Mutating a nanobody against a Corynebacterium regulator

A greasy leucine sits beside a glycine in a short loop between two strands of our target, a predicted transcriptional regulator from Corynebacterium. The sequence used here may be just one domain of that protein, and the binder is a nanobody of 116 residues.

Target: MLSSKDLPIYQRKADLFKGLAHPYRIRALEIIATNNEVSVGQITKEMDLEASHVSQHLKVLRKFGLVSSQREGLVVYYRLTYPEVADFLKVSRSLLKRMAGEDA

Starting nanobody: QVQLQESGGGLVQAGGSLRLSCVASGRTDNIEAMVWFRQAPGKERKFVAAIAGDETEYAESVKGRFTISRDNAKNTVHLQMNSLKPEDTAVYYCHSRDARNGQKYWGKGTQVTVSS

In silico complex, binder last:
């Protein structure tokens, strides 16, 4: 049972999952997690989406603290703020395989 | 896997001009931008100019005096520095990053000294 003392951490956890809850944001996170730092141009190319659409999803990820950006002149680079985000992606993939019955 | 090699530095009188070049070699297919930085003794490295595709950007302190360009080979970038001031004295570095993994590449730098 949630108490008023515990509510902020559960809300923070919910916000974390809210930041993750979009196919394009998951795809962007996987691109970033696979590489150390990735330019917005490269993310856009790999996702094969409109640049403004990718930028909006990256903004959401940044808002929820899942990624960080650094601008160098004309180019913006993204990295995972926390390596644990990559672990979420790995665990979720494993869980989905088990739910589909793909483990032997 | 990218090597950057600067040239064109030297000693010049105030008001004079120099042209720096940076040649990139190796696996350059993931390079989106070429950037010039400079570092005066005891100071942190500062942005000077960048070129990516047809777009350019300049630090306010050099705008109107410096011009960055890329030749047809796309592996060489130039920095034309006109109306040089003693304040422009620094080691000038060519810089790029791999767009896919963020790997940073720096040249060894070329000294520019502007005497009054």
């Amino acid at each position: 049972m949630l108490s008023s003392k515990d509510l902020p951490i559960y809300q923070r956890k919910a916000d974390l999952f809210k930041g993750l809850a979009h196919p394009y944001r998951i795809r962007a996170l996987e691109i970033i997690a696979t590489n150390n730092e990735v330019s917005v141009g490269q993310i856009t190319k790999e996702m094969d989406l409109e640049a403004s659409h990718v930028s909006q999803h990256l903004k959401v990820l940044r808002k929820f603290g899942l990624v960080s950006s650094q601008r160098e002149g004309l180019v913006v680079y993204y990295r995972l703020t926390y390596p644990e985000v990559a672990d979420f992606l790995k665990v979720s993939r494993s869980l989905l395989k088990r739910m589909a019955g793909e483990d032997a | 896997q990218v090597q950057l090699q600067e040239s064109g530095g030297g000693l010049v009188q105030a008001g004079g001009s120099l042209r720096l070049s940076c040649v990139a070699s190796g696996r350059t297919d993931n390079i989106e931008a070429m950037v010039w930085f400079r570092q005066a003794p005891g100071k942190e490295r500062k942005f000077v100019a960048a070129i990516a595709g047809d777009e350019t950007e300049y630090a306010e302190s050099v705008k109107g005096r410096f011009t960055i360009s890329r030749d047809n080979a796309k592996n060489t970038v130039h920095l034309q520095m006109n109306s040089l001031k003693p304040e422009d004295t620094a080691v000038y570095y060519c810089h790029s990053r791999d767009a896919r993994n963020g790997q940073k590449y720096w040249g060894k730098g070329t000294q520019v000294t502007v005497s009054s």

All structures and binding effects here are predictions, and experiments could tell a different story. Residues are numbered sequentially along each chain, with no antibody numbering scheme. Mutations are always in the nanobody, and each variant is compared with the reference, the best design so far. At first that is the starting nanobody, which the model cannot place reliably on the target.

We begin with I51M in CDR2 and R97K in CDR3, where neither original residue has a known partner. The modelled interaction gets weaker. These mutations keep a hydrophobic side chain and a positive charge, respectively, but the placement stays uncertain and no contact explains the loss.

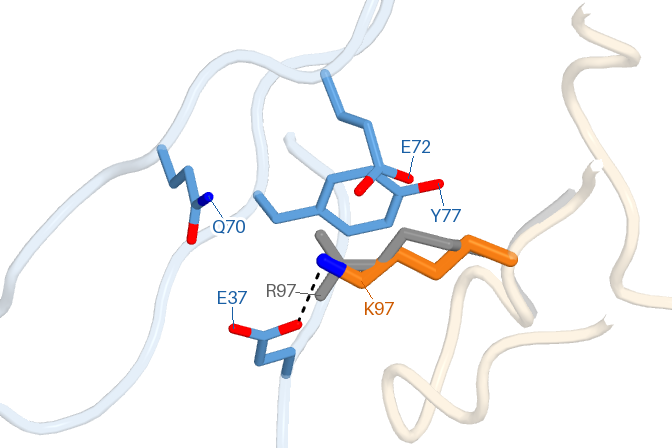
R97K near target residues E37, Q70, E72 and Y77, with the old side chain in gray, the new one in orange and the target's residues in blue. Each close-up shows one of several predicted models, with close polar atoms joined by dashes; the description keeps to bonds found in a majority of the models.

R97Y and R100G replace two CDR3 arginines, again without established contacts. This also weakens the modelled interaction. The loop gives up positive charge, though without a dependable pose we cannot say whether that is the cause.

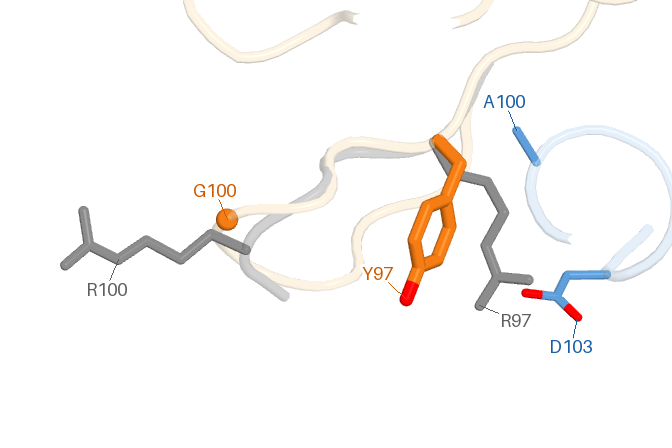
R97Y and R100G by target A100 and D103, with the old binder laid onto the new pose.

E32D shortens an acidic CDR1 side chain by one carbon. The predicted interaction is weaker, and the binding position remains unresolved. Since the charge is unchanged, reach or local loop shape may matter here.

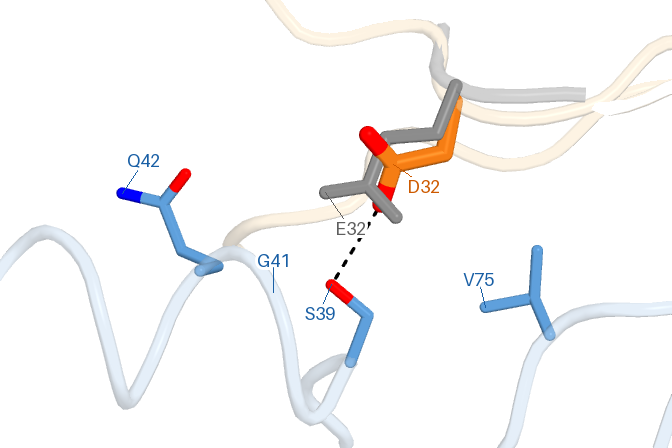
E32D with target residues S39, G41, Q42 and V75.

E55L exchanges a CDR2 glutamate for a hydrophobic leucine. The modelled interaction stays about the same, with no trustworthy pose, and the reference keeps its glutamate.

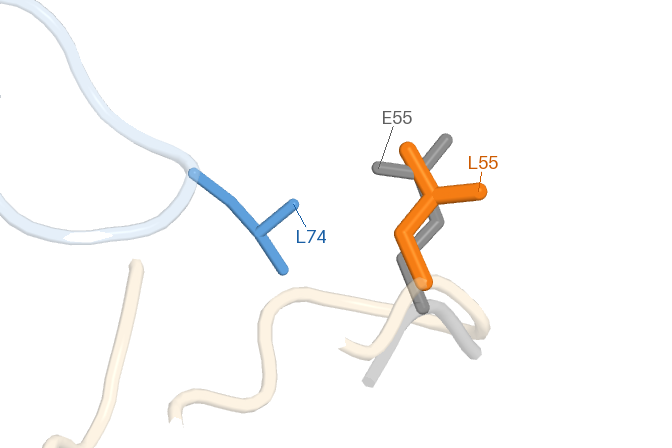
E55L beside target L74.

G102A adds a methyl group to a CDR3 glycine. Predicted binding weakens, and the nanobody is still not firmly placed. Glycine allows backbone angles that other residues resist, so even this small addition could hinder the loop.

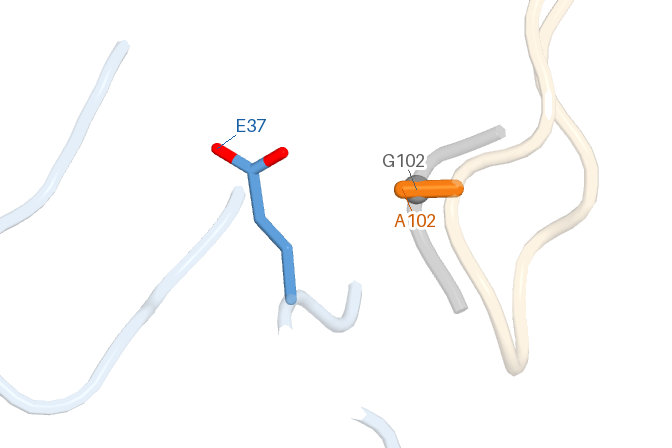
G102A next to target E37.

I51T puts a smaller, polar residue in CDR2, while R97Y brings an aromatic ring to CDR3. Together they give a weaker modelled interaction. There are no reliable contacts to tell us which is responsible.

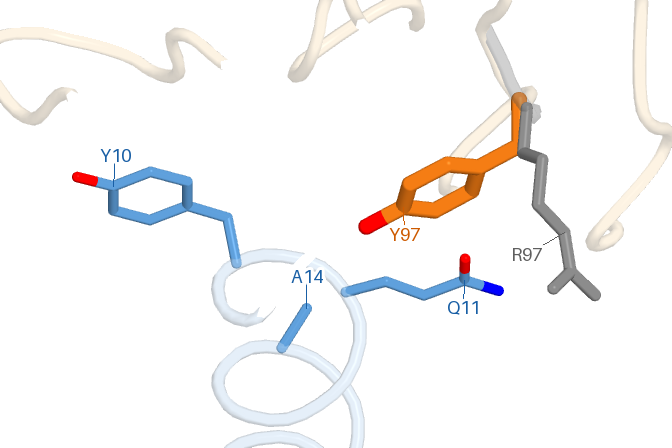
R97Y near target Y10, Q11 and A14, with the old binder superimposed on the new pose.

G102R gives the CDR3 glycine position a long, positive side chain. The modelled interaction weakens, and the pose stays in doubt. Alanine and arginine have little in common, which suggests that losing glycine is the problem.

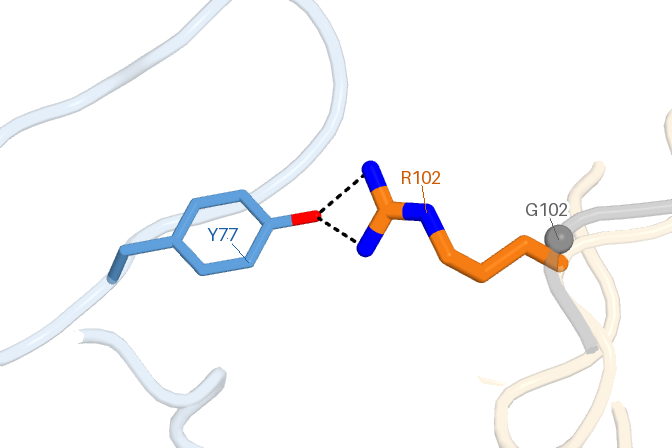
G102R by target Y77, with the old binder overlaid on the new pose.

T56F and R97W place large aromatic rings in CDR2 and CDR3. The result is a weaker predicted interaction. Such rings can bury a lot of surface, but neither finds a convincing home on the target.

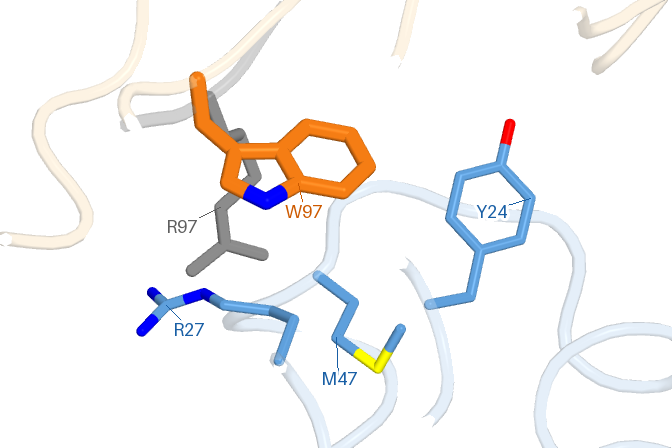
R97W near target Y24, R27 and M47, with the old binder laid onto the new pose.

At the same positions, T56L and R97N supply a leucine and a small neutral amide. Once more the modelled interaction gets weaker, with no secure placement to show why.

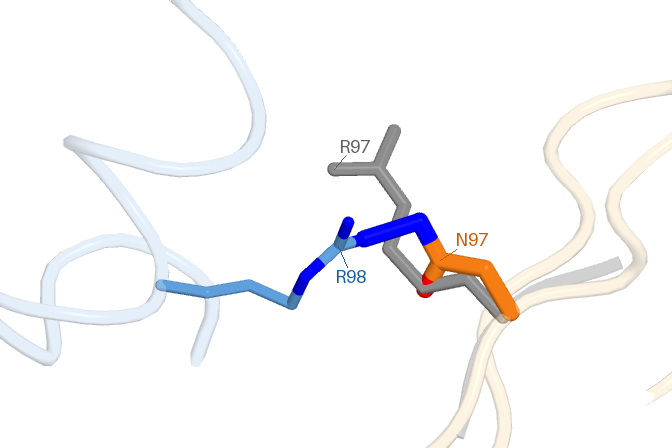
R97N beside target R98, with the old binder superimposed on the new pose.

A99F and N101S enlarge one CDR3 side chain and shrink another. Predicted binding comes out weaker. The pose is too uncertain to judge the phenylalanine and serine separately.

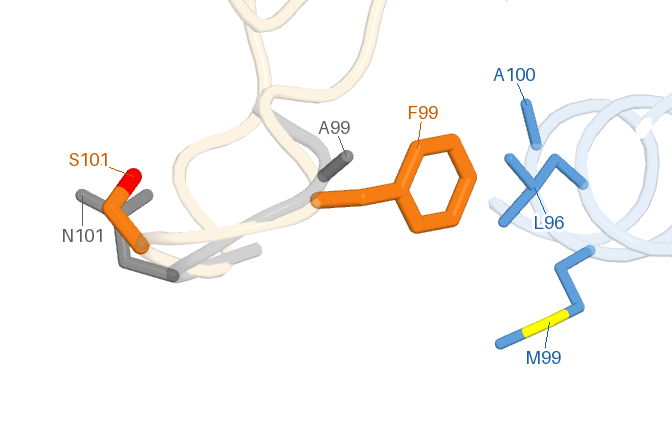
A99F and N101S near target L96, M99 and A100, with the old binder overlaid on the new pose.

R100Y trades a CDR3 arginine for tyrosine. The modelled interaction weakens, and no dependable contacts emerge. As a lone mutation, it shows that the model prefers arginine to tyrosine here, perhaps for its charge.

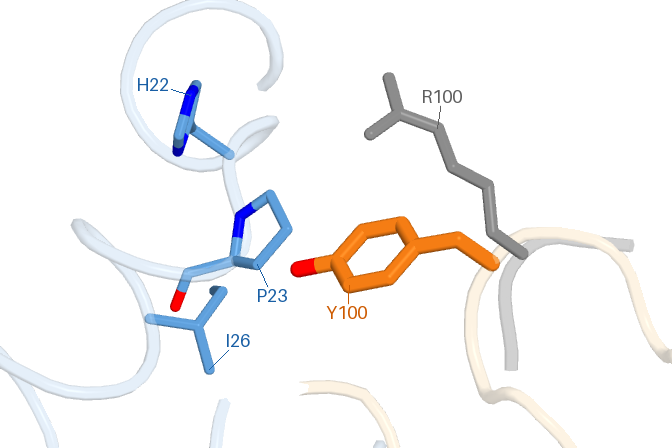
R100Y by target H22, P23 and I26, with the old binder laid onto the new pose.

R97N and R100H swap the same CDR3 arginines for shorter polar residues. This pair weakens the predicted interaction and leaves the placement unclear. Every variant so far that replaces either arginine has lost ground, although most carry a second mutation.

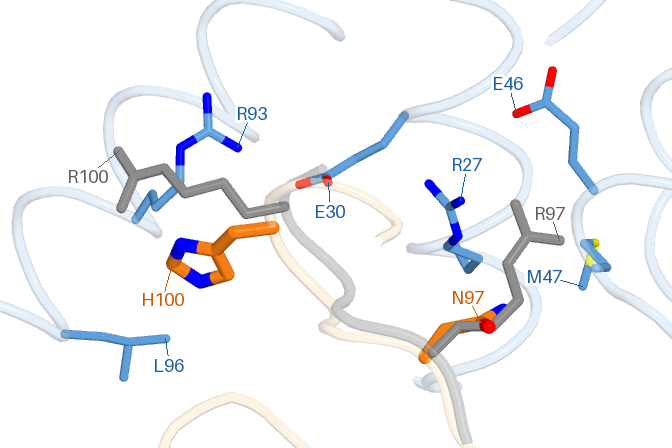
R97N and R100H among target R27, E30, E46, M47, R93 and L96, with the old binder superimposed on the new pose.

A99V and G102H add a branched side chain and a ring to CDR3. The modelled interaction is weaker, again without a settled pose. Removing the glycine could be enough to explain it, so we learn little about the valine.

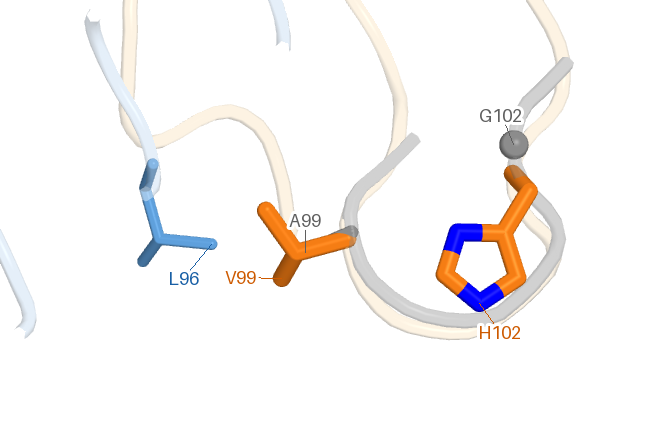
A99V and G102H near target L96, with the old binder overlaid on the new pose.

A99S and N101T put small hydroxyl side chains at two CDR3 positions that have no established partners. The modelled interaction gets stronger, and this variant becomes the reference. A credible pose now appears, in which the backbone of S99 hydrogen bonds to the backbone of target S39, and T101 does the same with target E37. Because these are main-chain bonds, the new side chains may help by favoring a loop shape that fits along this stretch of the target. The credit belongs to the pair, as neither is tested alone.

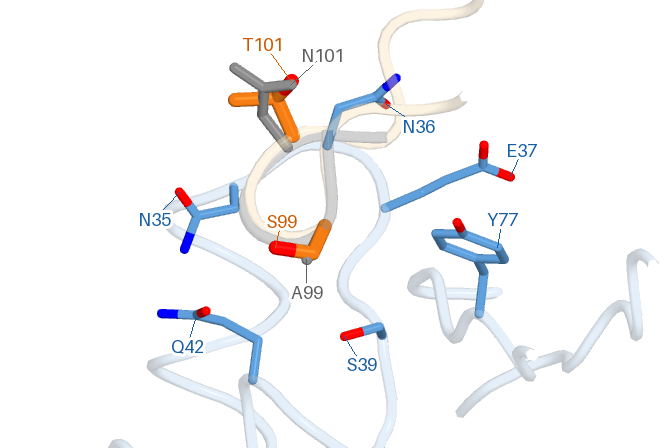
A99S and N101T with target N35, N36, E37, S39, Q42 and Y77.

On this reference come I51V and G102L. In CDR2, I51 only grazes target L74, the loop leucine, while G102 in CDR3 makes a backbone hydrogen bond with target E37. The modelled interaction gets much weaker, and the model can no longer place the nanobody with confidence. Leucine probably crowds or distorts the CDR3 backbone, in line with the earlier replacements of this glycine, though I51V may contribute.

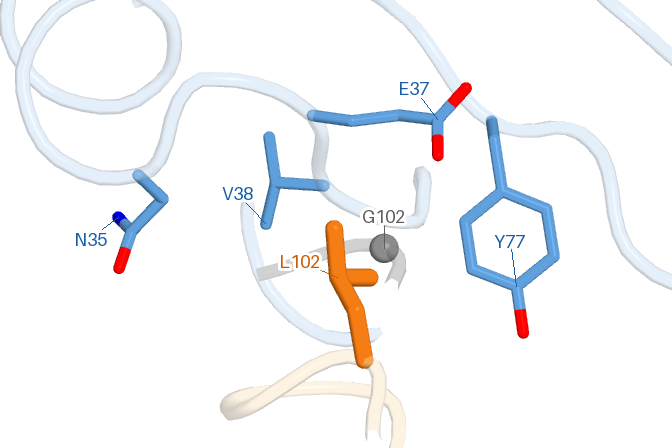
G102L near target N35, E37, V38 and Y77.

E57K reverses a charge in CDR2, where E57 forms a salt bridge with target R71 and rests against target L74. The predicted interaction strengthens, and the mutation joins the reference. K57 hydrogen bonds to the backbone of target G73 and lies against both G73 and L74. Lysine plausibly suits this loop because its carbon chain can cover the leucine while its amino group reaches a backbone carbonyl. An exposed salt bridge is often worth little, and here the exchange appears to pay.

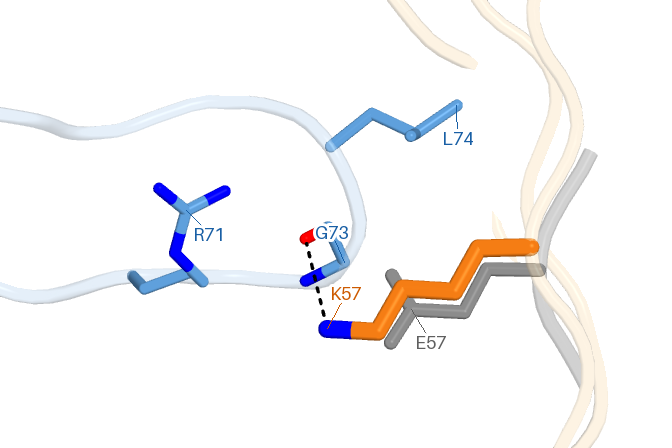
E57K with target R71, G73 and L74.

A52R and G102K introduce long, positive side chains in CDR2 and CDR3. In the reference, A52 sits against target L74 and G102 bonds to the backbone of target E37. A much weaker modelled interaction follows. The nanobody shifts to another pose, where R52 just brushes target P83 and K102 has no stable partner. A charge may fit poorly against the leucine, but the lost glycine is an equally reasonable suspect.

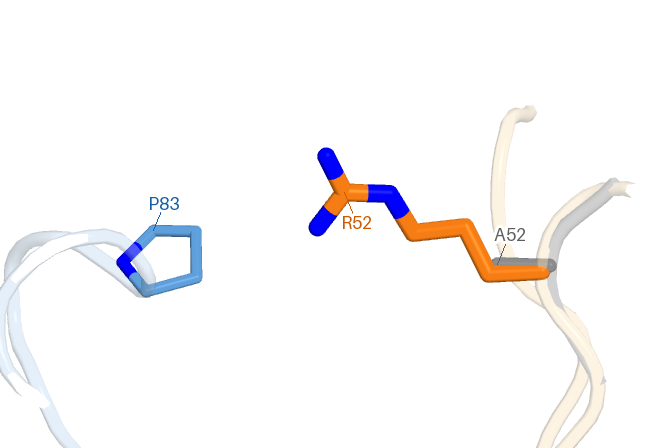
A52R by target P83, with the old binder laid onto the new pose.

A33Q and A52L enlarge two alanines. A33, in CDR1, makes only glancing contact with target V75, and A52, in CDR2, leans on target L74. The modelled interaction gets much stronger, and both mutations enter the reference. Q33 hydrogen bonds to the backbone of target E72 and L74 and presses against V75, while L52 keeps the contact with L74. The nanobody's R97 stops packing against target E72, a loss the design evidently tolerates. Glutamine likely reaches backbone groups that alanine cannot, and leucine likely covers more hydrophobic surface, but their shares of the gain are unknown.

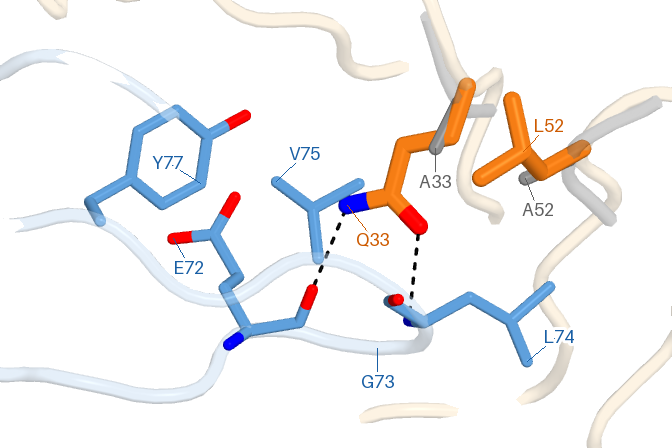
A33Q and A52L with target E72, G73, L74, V75 and Y77.

E32S and H95Q change two polar contacts: E32 in CDR1 hydrogen bonds to target S39, and H95 in CDR3 to target E72. Predicted binding becomes much weaker. The pose changes, leaving S32 without a lasting contact and Q95 bonded to target E37 instead. Serine may be too short to stand in for glutamate, as aspartate may have been earlier, although losing the histidine could matter just as much.

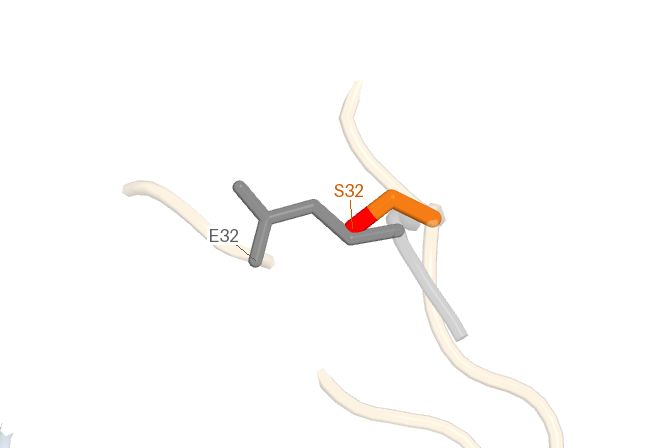
E32S, with the old binder overlaid on the new pose and no target residue close enough to draw.

The best design overall carries A33Q, A52L, E57K, A99S and N101T. Its modelled interaction is much stronger than that of the starting nanobody, and the predicted interface is moderately confident.

Final nanobody: QVQLQESGGGLVQAGGSLRLSCVASGRTDNIEQMVWFRQAPGKERKFVAAILGDETKYAESVKGRFTISRDNAKNTVHLQMNSLKPEDTAVYYCHSRDSRTGQKYWGKGTQVTVSS

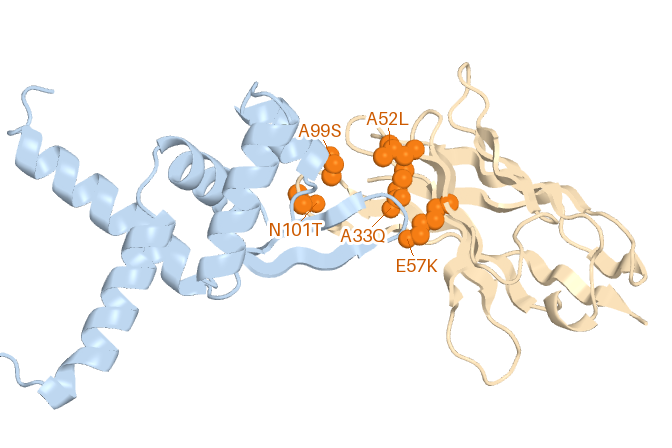
The final complex, with the target in pale blue, the binder in pale orange and the side chains that differ from the start as orange spheres.

The predictions favor a binder that grips two neighboring parts of this target. At the loop holding target G73 and L74, they favor nonpolar cover plus hydrogen bonds to the backbone. The nanobody's F47, A50 and L52 supply that cover along with E55 and K57, while Q33 and K57 provide long side chains with hydrogen bond donors.

Along target E37 to S39, the predictions favor a close backbone fit from CDR3, with small hydroxyl residues at nanobody positions 99 and 101 and glycine at 102. S99 also hydrogen bonds to target Q42. The nearby acids are met by arginines: the nanobody's R97 forms salt bridges with target E37 and E72 and rests on Y77, and its R100 pairs with target E46. Nanobody E32 and H95 add hydrogen bonds to target S39 and E72, respectively. The changes to avoid, as far as these models go, are adding a side chain at 102, replacing R97 or R100, and shortening E32, with caution also due for H95Q and A52R, which appear only in pairs that weaken the predicted interaction.